# A nanobody against ribosomal protein bS6

The starting design is a 123-residue nanobody modeled against the small ribosomal subunit protein bS6 from the Microgenomates group.

Target: MIILQLQKMSYNLTLVLKSTLNTEDRKKISQKVKSNFDKAKITQSDWGQKALAYPIKREASGVFINMDIETEERLKSDFEKTLNSDSNILRHLLIRTN

Starting binder: QVQLVESGGGLAKPGGSLRLSCVATGTSSNINKMGWYRQAPGKDRELVAEIFFSGATKYADSVKGRFTISRDDAKNAVYLQMSDLKSEDTAVYYCNIMKIVEGPESLGPADYWGQGTRVTVSS

Structure prediction before any mutation:
């Protein structure tokens, strides 16, 4: 019998989205990101639209979203690659918090 | 420039209580994580408690159930309520904040530290 590891893993994720996205598209992107986690407790904080200290692909501002993620599953090895492939996500920062 | 001002340290008897406060000035940006570390004489600095913007908390095992961390984002402040103090809690307590900073090609964490406030627990 394989014993599944049940200990919780914690992450903090910051996303910077294109500021040209409307509220509905921002919600769809955040929900798509959250769908990478089964059985997770995710607390999202919307930090709002901010001017960027350094423009990204000609974008002078971005929408900052922060997520605290508590999950029982290992993070998929291609998760950050998936984030990098979405053109609406200008930057991300993922930190293991436990 | 970011500055952290700590207060509330001092002398306590075993079983007593103290409340530490730390206020961050020179920034209005969202502070991702705030926390308290301590360093006893002859020991390495260790995490005591931390609290994220979301309200999520973590505690060292040695203080769990006795200490409570909280934050007030309107004041950019973090607090540590210390109860049932023990002689082992004697240390210099340092406030820490972590901000998300923008680089030219990436985001990164940046940590800022206070100067420390002394807590002494003795009979």
């Amino acid at each position: 019998m394989i014993i599944l590891q049940l200990q919780k893993m914690s992450y903090n994720l910051t996303l910077v989205l294109k500021s040209t996205l409307n509220t509905e598209d921002r919600k769809k992107i955040s929900q798509k990101v959250k769908s990478n986690f089964d059985k997770a407790k995710i607390t999202q904080s919307d930090w709002g639209q901010k001017a960027l200290a350094y423009p990204i692909k000609r974008e002078a501002s971005g929408v900052f979203i922060n997520m605290d993620i508590e999950t029982e599953e290992r993070l998929k090895s291609d998760f950050e690659k998936t984030l990098n492939s979405d053109s609406n996500i200008l930057r991300h920062l993922l930190i293991r918090t436990n | 420039q970011v500055q952290l001002v700590e207060s509330g340290g001092g002398l306590a008897k075993p079983g007593g209580s103290l409340r530490l406060s730390c206020v961050a000035t020179g920034t209005s940006s969202n502070i991702n994580k705030m926390g308290w570390y301590r360093q006893a004489p002859g020991k390495d600095r260790e995490l005591v408690a931390e609290i994220f913007f979301s309200g999520a908390t973590k505690y060292a095992d040695s203080v769990k159930g006795r200490f409570t961390i909280s934050r007030d984002d309107a004041k950019n402040a973090v607090y540590l309520q210390m109860s049932d103090l023990k002689s082992e809690d004697t240390a210099v307590y340092y406030c820490n904040i972590m901000k998300i900073v923008e680089g030219p090609e990436s985001l990164g964490p940046a940590d800022y530290w206070g100067q420390g406030t002394r807590v002494t627990v003795s009979s």

Numbering runs sequentially along each chain, without an antibody scheme. All structures and effects on binding are computed predictions, and none has been measured.

The binder lies across the target's strands. CDR1 residues N30 and N32 touch target W47, while CDR2 residues F52, F53 and S54 meet target T97, S45, W47, T43 and D68. In CDR3, I100, L107 and P109 gather around target L93, and E102 and P104 reach the target loop from L52 to Y54.

## Target W47 and the neighboring loop

When N32V+E102K is modeled, the complex is strongly destabilized. No reliable binding mode remains. Binder N32 hydrogen-bonds to target N12, which valine's side chain cannot do. Binder E102 hydrogen-bonds to the backbone of target A53, and lysine reverses its charge. Either change could be responsible.

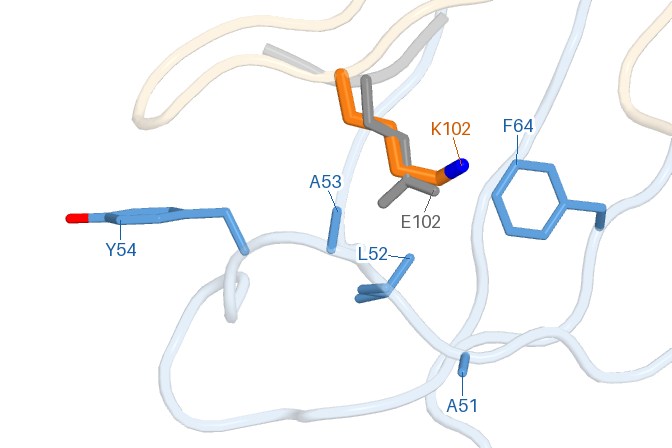
E102K near target L52, A53 and Y54, with the old side chain gray, the new one orange and target residues blue. Here and below, any dashes link polar atoms that lie close in one sampled model; the description keeps to bonds found in a majority of the models.

F53S on the binder sends predicted binding far down, and the model cannot place the nanobody with confidence. The phenylalanine rests against target S45 and W47. A small, polar serine probably leaves too much of that tryptophan uncovered.

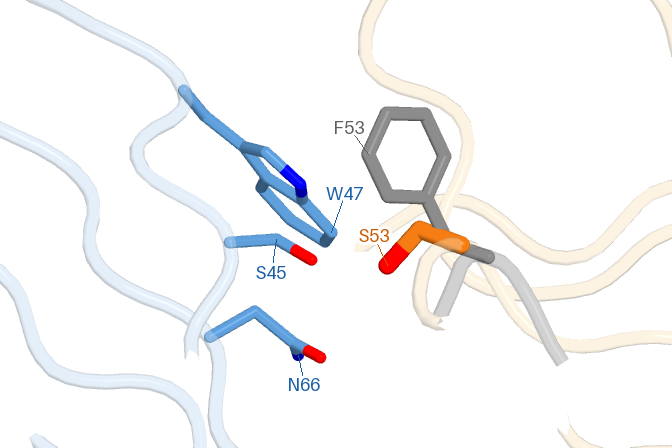
F53S with target S45, W47 and N66.

Predicted binding for N30I+V101I seems stronger than for the starting design. Binder I30 touches target W47 as the asparagine did, and its hydrocarbon may suit the ring better. Position 101 has no consistent target contact before or after. Binder F52 picks up target N12, while binder S54 loses its packing against target D68. The credit cannot be divided, and both substitutions carry forward.

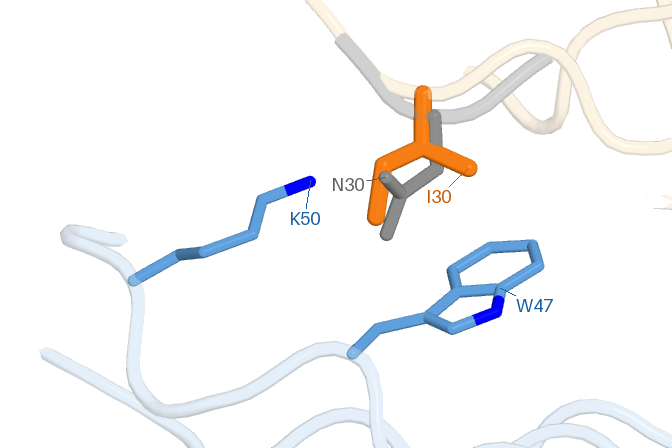
N30I with target W47 and K50.

## CDR3 along target Y54 and R91

Modeling E50L+P104M greatly destabilizes the complex relative to the best design so far, leaving its arrangement uncertain. Binder E50 only grazes target T97, whereas binder P104 lies against target Y54 and makes a backbone hydrogen bond to target R91. Losing the proline ring could loosen the loop, though removing the charge at 50 may also matter.

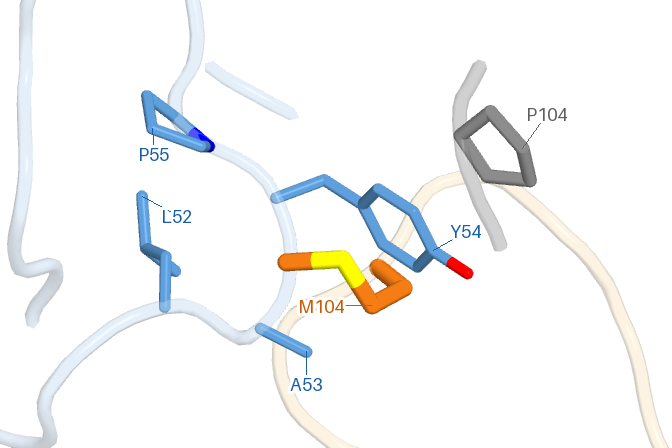
P104M laid onto the earlier design's pose, with target L52, A53, Y54 and P55.

With P104G alone, predicted binding drops sharply, and again no dependable placement emerges. Glycine has no side chain to offer target Y54 and frees a backbone that proline restrains. Since methionine also lacks that restraint, loop shape is a plausible explanation for both results.

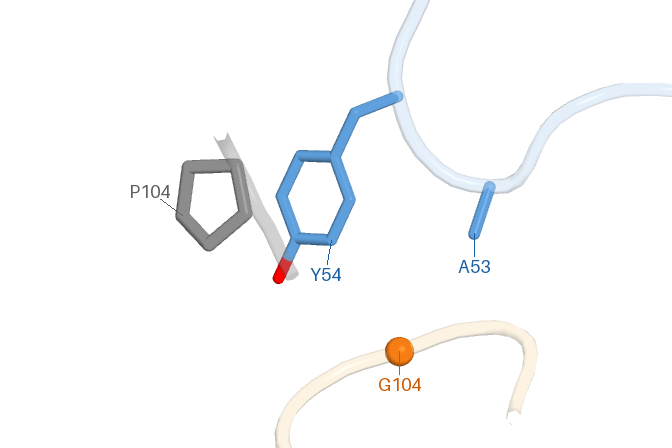
P104G laid onto the earlier design's pose, with target A53 and Y54.

Computed binding for L107V+G108D seems much weaker, with no convincing docked structure. Binder L107 spans target T14, V16, R91, H92 and L93, and the shorter valine may not reach across them. At binder 108, aspartate puts a charge where glycine skims the hydrophobic target L93. Both could be costly.

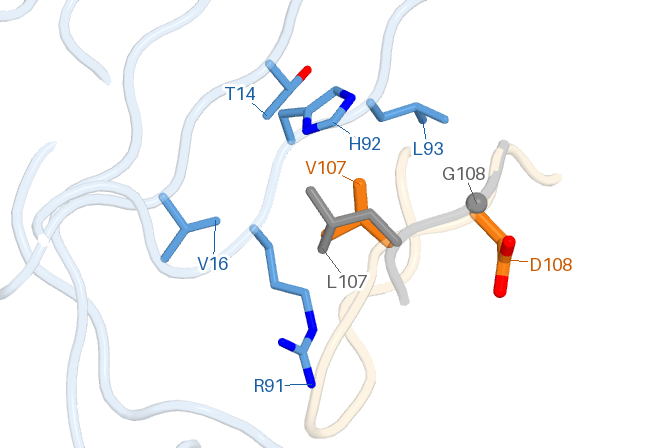
L107V+G108D laid onto the earlier design's pose, with target T14, V16, R91, H92 and L93.

## The strand face from target N12 to T97

When F52L is modeled, the complex becomes far less stable. Binder F52 bridges target N12, D68 and T97, but leucine only brushes D68. The hydrogen bond from binder N32 to target N12 also disappears. Leucine is hydrophobic too, so the likely problem is its reach and shape.

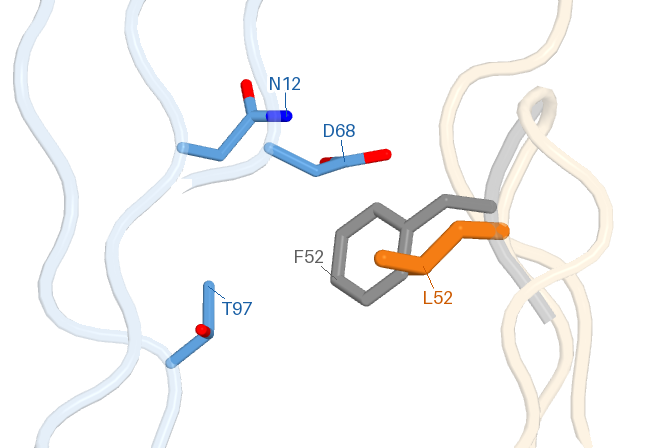
F52L with target N12, D68 and T97.

M98G+G103E on the binder lowers predicted binding steeply and leaves the docking unresolved. The original residues make only marginal contacts, binder M98 with target I95 and binder G103 with target Y54, which hardly explains the loss. Adding one glycine and removing another may disturb the shape of CDR3.

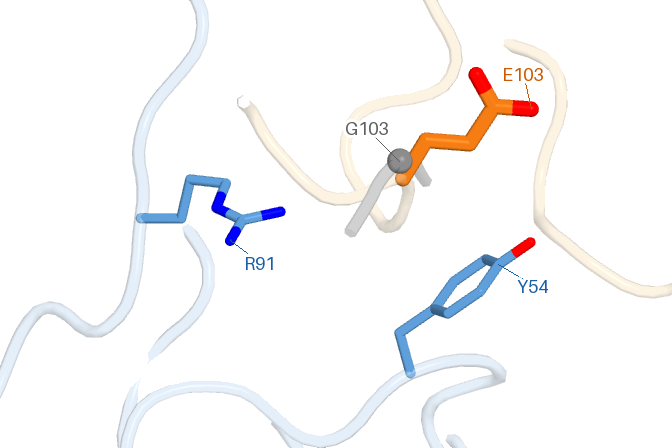
G103E with target Y54 and R91.

Predicted binding for P104W+L107R seems far below that of the best design so far, and the model settles on no trustworthy complex. Tryptophan replaces the binder proline against target Y54, while arginine brings a positive charge to the site beside target V16, L93 and R91. Loop distortion, crowding and repulsion are all possible.

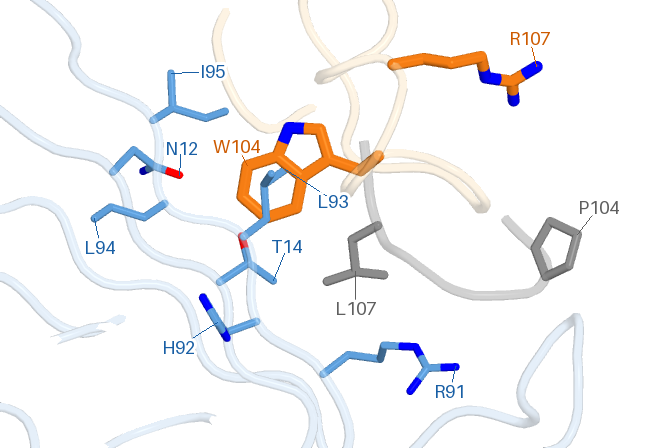
P104W+L107R laid onto the earlier design's pose, with target T14, R91, H92, L93 and I95.

When S106R+G108T is modeled, the complex is greatly stabilized. Local contacts say little about why: binder 106 still only skims target R91, and binder 108 target L93. Elsewhere, binder K58 gains a hydrogen bond to target T97. Threonine might stiffen CDR3 and help seat the whole nanobody, but neither substitution is tested alone. Both are kept.

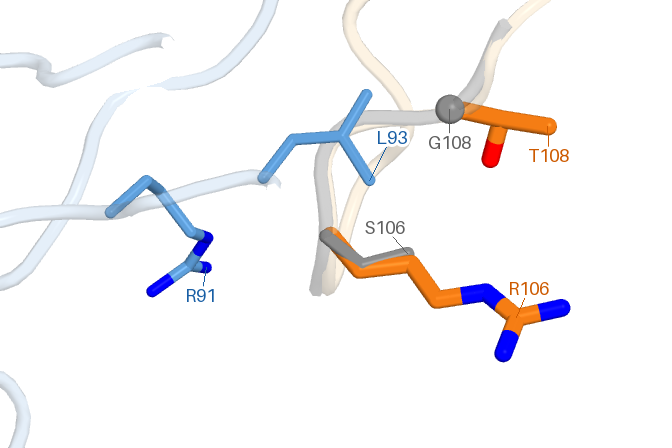
S106R+G108T with target R91 and L93.

F52R takes predicted binding well below this new best design. Arginine keeps contact with target T97 but gives up target N12 and D68, despite the acid's complementary charge. Binder K58 loses its hydrogen bonds to target T97, and binder P109 leaves target L93. The site appears to favor uncharged packing.

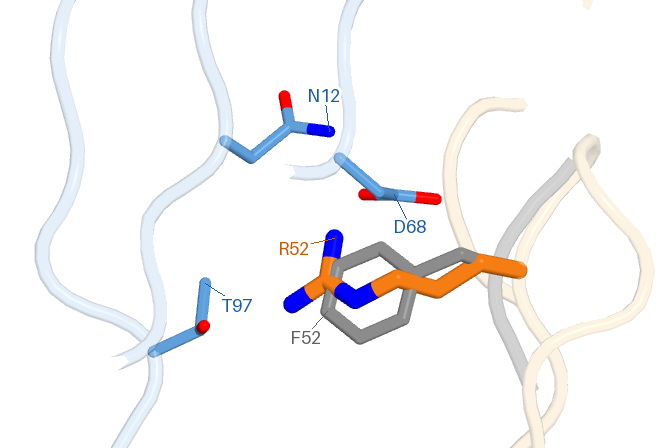
F52R with target N12, D68 and T97.

Computed binding for I30L+R106S seems much lower. Binder L30 still sits against target W47, and the restored binder S106 grazes target R91 just as arginine does, so the contacts do not explain the drop. With T108 still present, the result suggests that I30, R106 or both contribute.

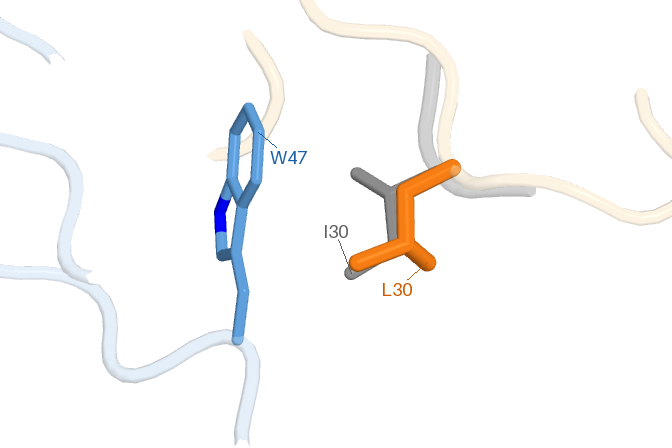
I30L with target W47.

## The base of CDR3 and the adjacent CDR1 and CDR2 contacts

Modeling K99L stabilizes the complex. Neither lysine nor leucine holds a consistent target contact here, but the neighboring binder M98 now packs against target I95. The benefit is probably indirect, with leucine helping to position the base of CDR3. K99L carries forward.

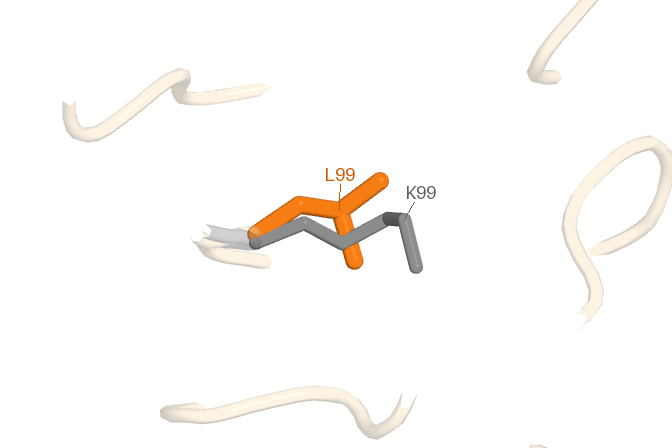
K99L, with no target residue close enough to be drawn.

With F52W+M98Y, predicted binding falls relative to the best design so far. Binder W52 retains target N12 and T97 but loses D68, while binder Y98 keeps target I95. Binder I100 gains target T14, yet binder S54, E102 and L107 lose their packing on target T43, F64 and T14, respectively. The two larger side chains may shift how the nanobody sits.

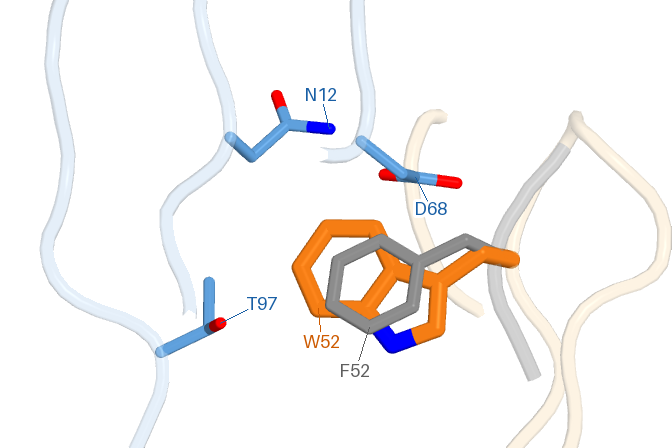
F52W with target N12, D68 and T97.

Predicted binding for F52M+L107I seems about level. Binder M52 reaches target N12 and D68, though not T97, so a long, flexible, uncharged chain may partly stand in for the ring. Binder I107 trades target V16 for H92 while keeping T14, R91 and L93, and binder E102 loses target F64. The two effects could offset each other, and the pair is not kept.

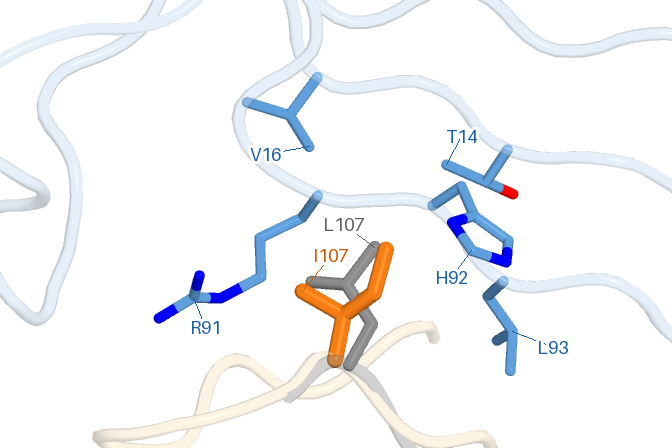
L107I with target T14, V16, R91, H92 and L93.

When S54H is modeled, the complex is destabilized. Binder S54 touches target T43 and hydrogen-bonds to target D68. Histidine packs against both and adds target S45, but loses the hydrogen bond. The small hydroxyl seems to be worth more here than the extra surface.

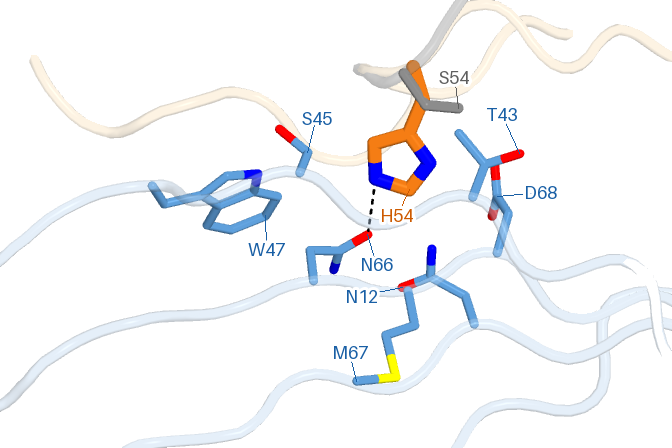
S54H with target T43, S45 and D68.

N32F+I100V on the binder brings predicted binding down. Phenylalanine packs against target N12, W47 and I95, but forfeits the asparagine's hydrogen bonds to target N12 and N66. Binder F52 also loses target N12. Binder V100 keeps isoleucine's partners, target W47 and L93. The lost hydrogen bonds are a plausible cause, although the smaller valine may contribute.

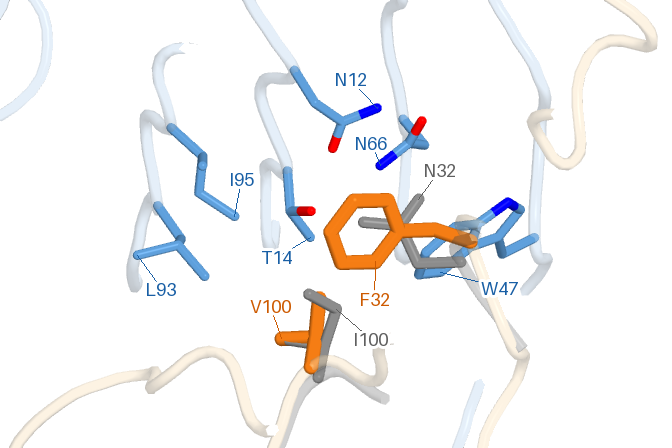
N32F+I100V with target N12, W47, N66, L93 and I95.

## What bS6 wants from a binder

The best design overall carries N30I+K99L+V101I+S106R+G108T. It is predicted to bind far better than the start, with a confidently modeled interface.

Final binder: QVQLVESGGGLAKPGGSLRLSCVATGTSSIINKMGWYRQAPGKDRELVAEIFFSGATKYADSVKGRFTISRDDAKNAVYLQMSDLKSEDTAVYYCNIMLIIEGPERLTPADYWGQGTRVTVSS

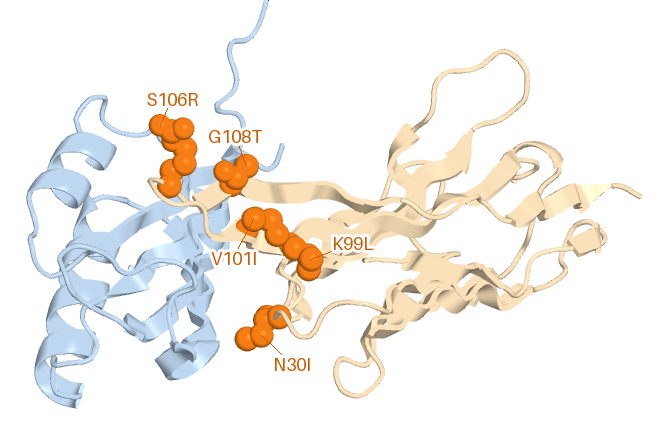
The whole final complex, with the target pale blue, the binder pale orange and side chains that differ from the start as orange spheres.

The predictions favor hydrophobic cover for target W47, supplied by binder I30, F53 and I100, with the clearest evidence for F53. Binder 52 needs an uncharged side chain that reaches target N12 and D68: phenylalanine serves, and methionine is tolerated in a pair. Small polar groups suit binder 54, facing target D68, and probably binder 32, facing target N12 and N66.

In CDR3, the predictions favor proline at 104 against target Y54, and leucine, or perhaps isoleucine, at 107 beside target L93. Binder E102 and M98 are worth keeping, though neither is tested alone. Residues with little direct contact also count, as binder L99 and the R106/T108 pair show.

On this computed evidence, avoid serine at binder 53, glycine at 104, leucine or arginine at 52, and histidine at 54. Be wary, too, of trading a hydrogen bond for a bulkier side chain.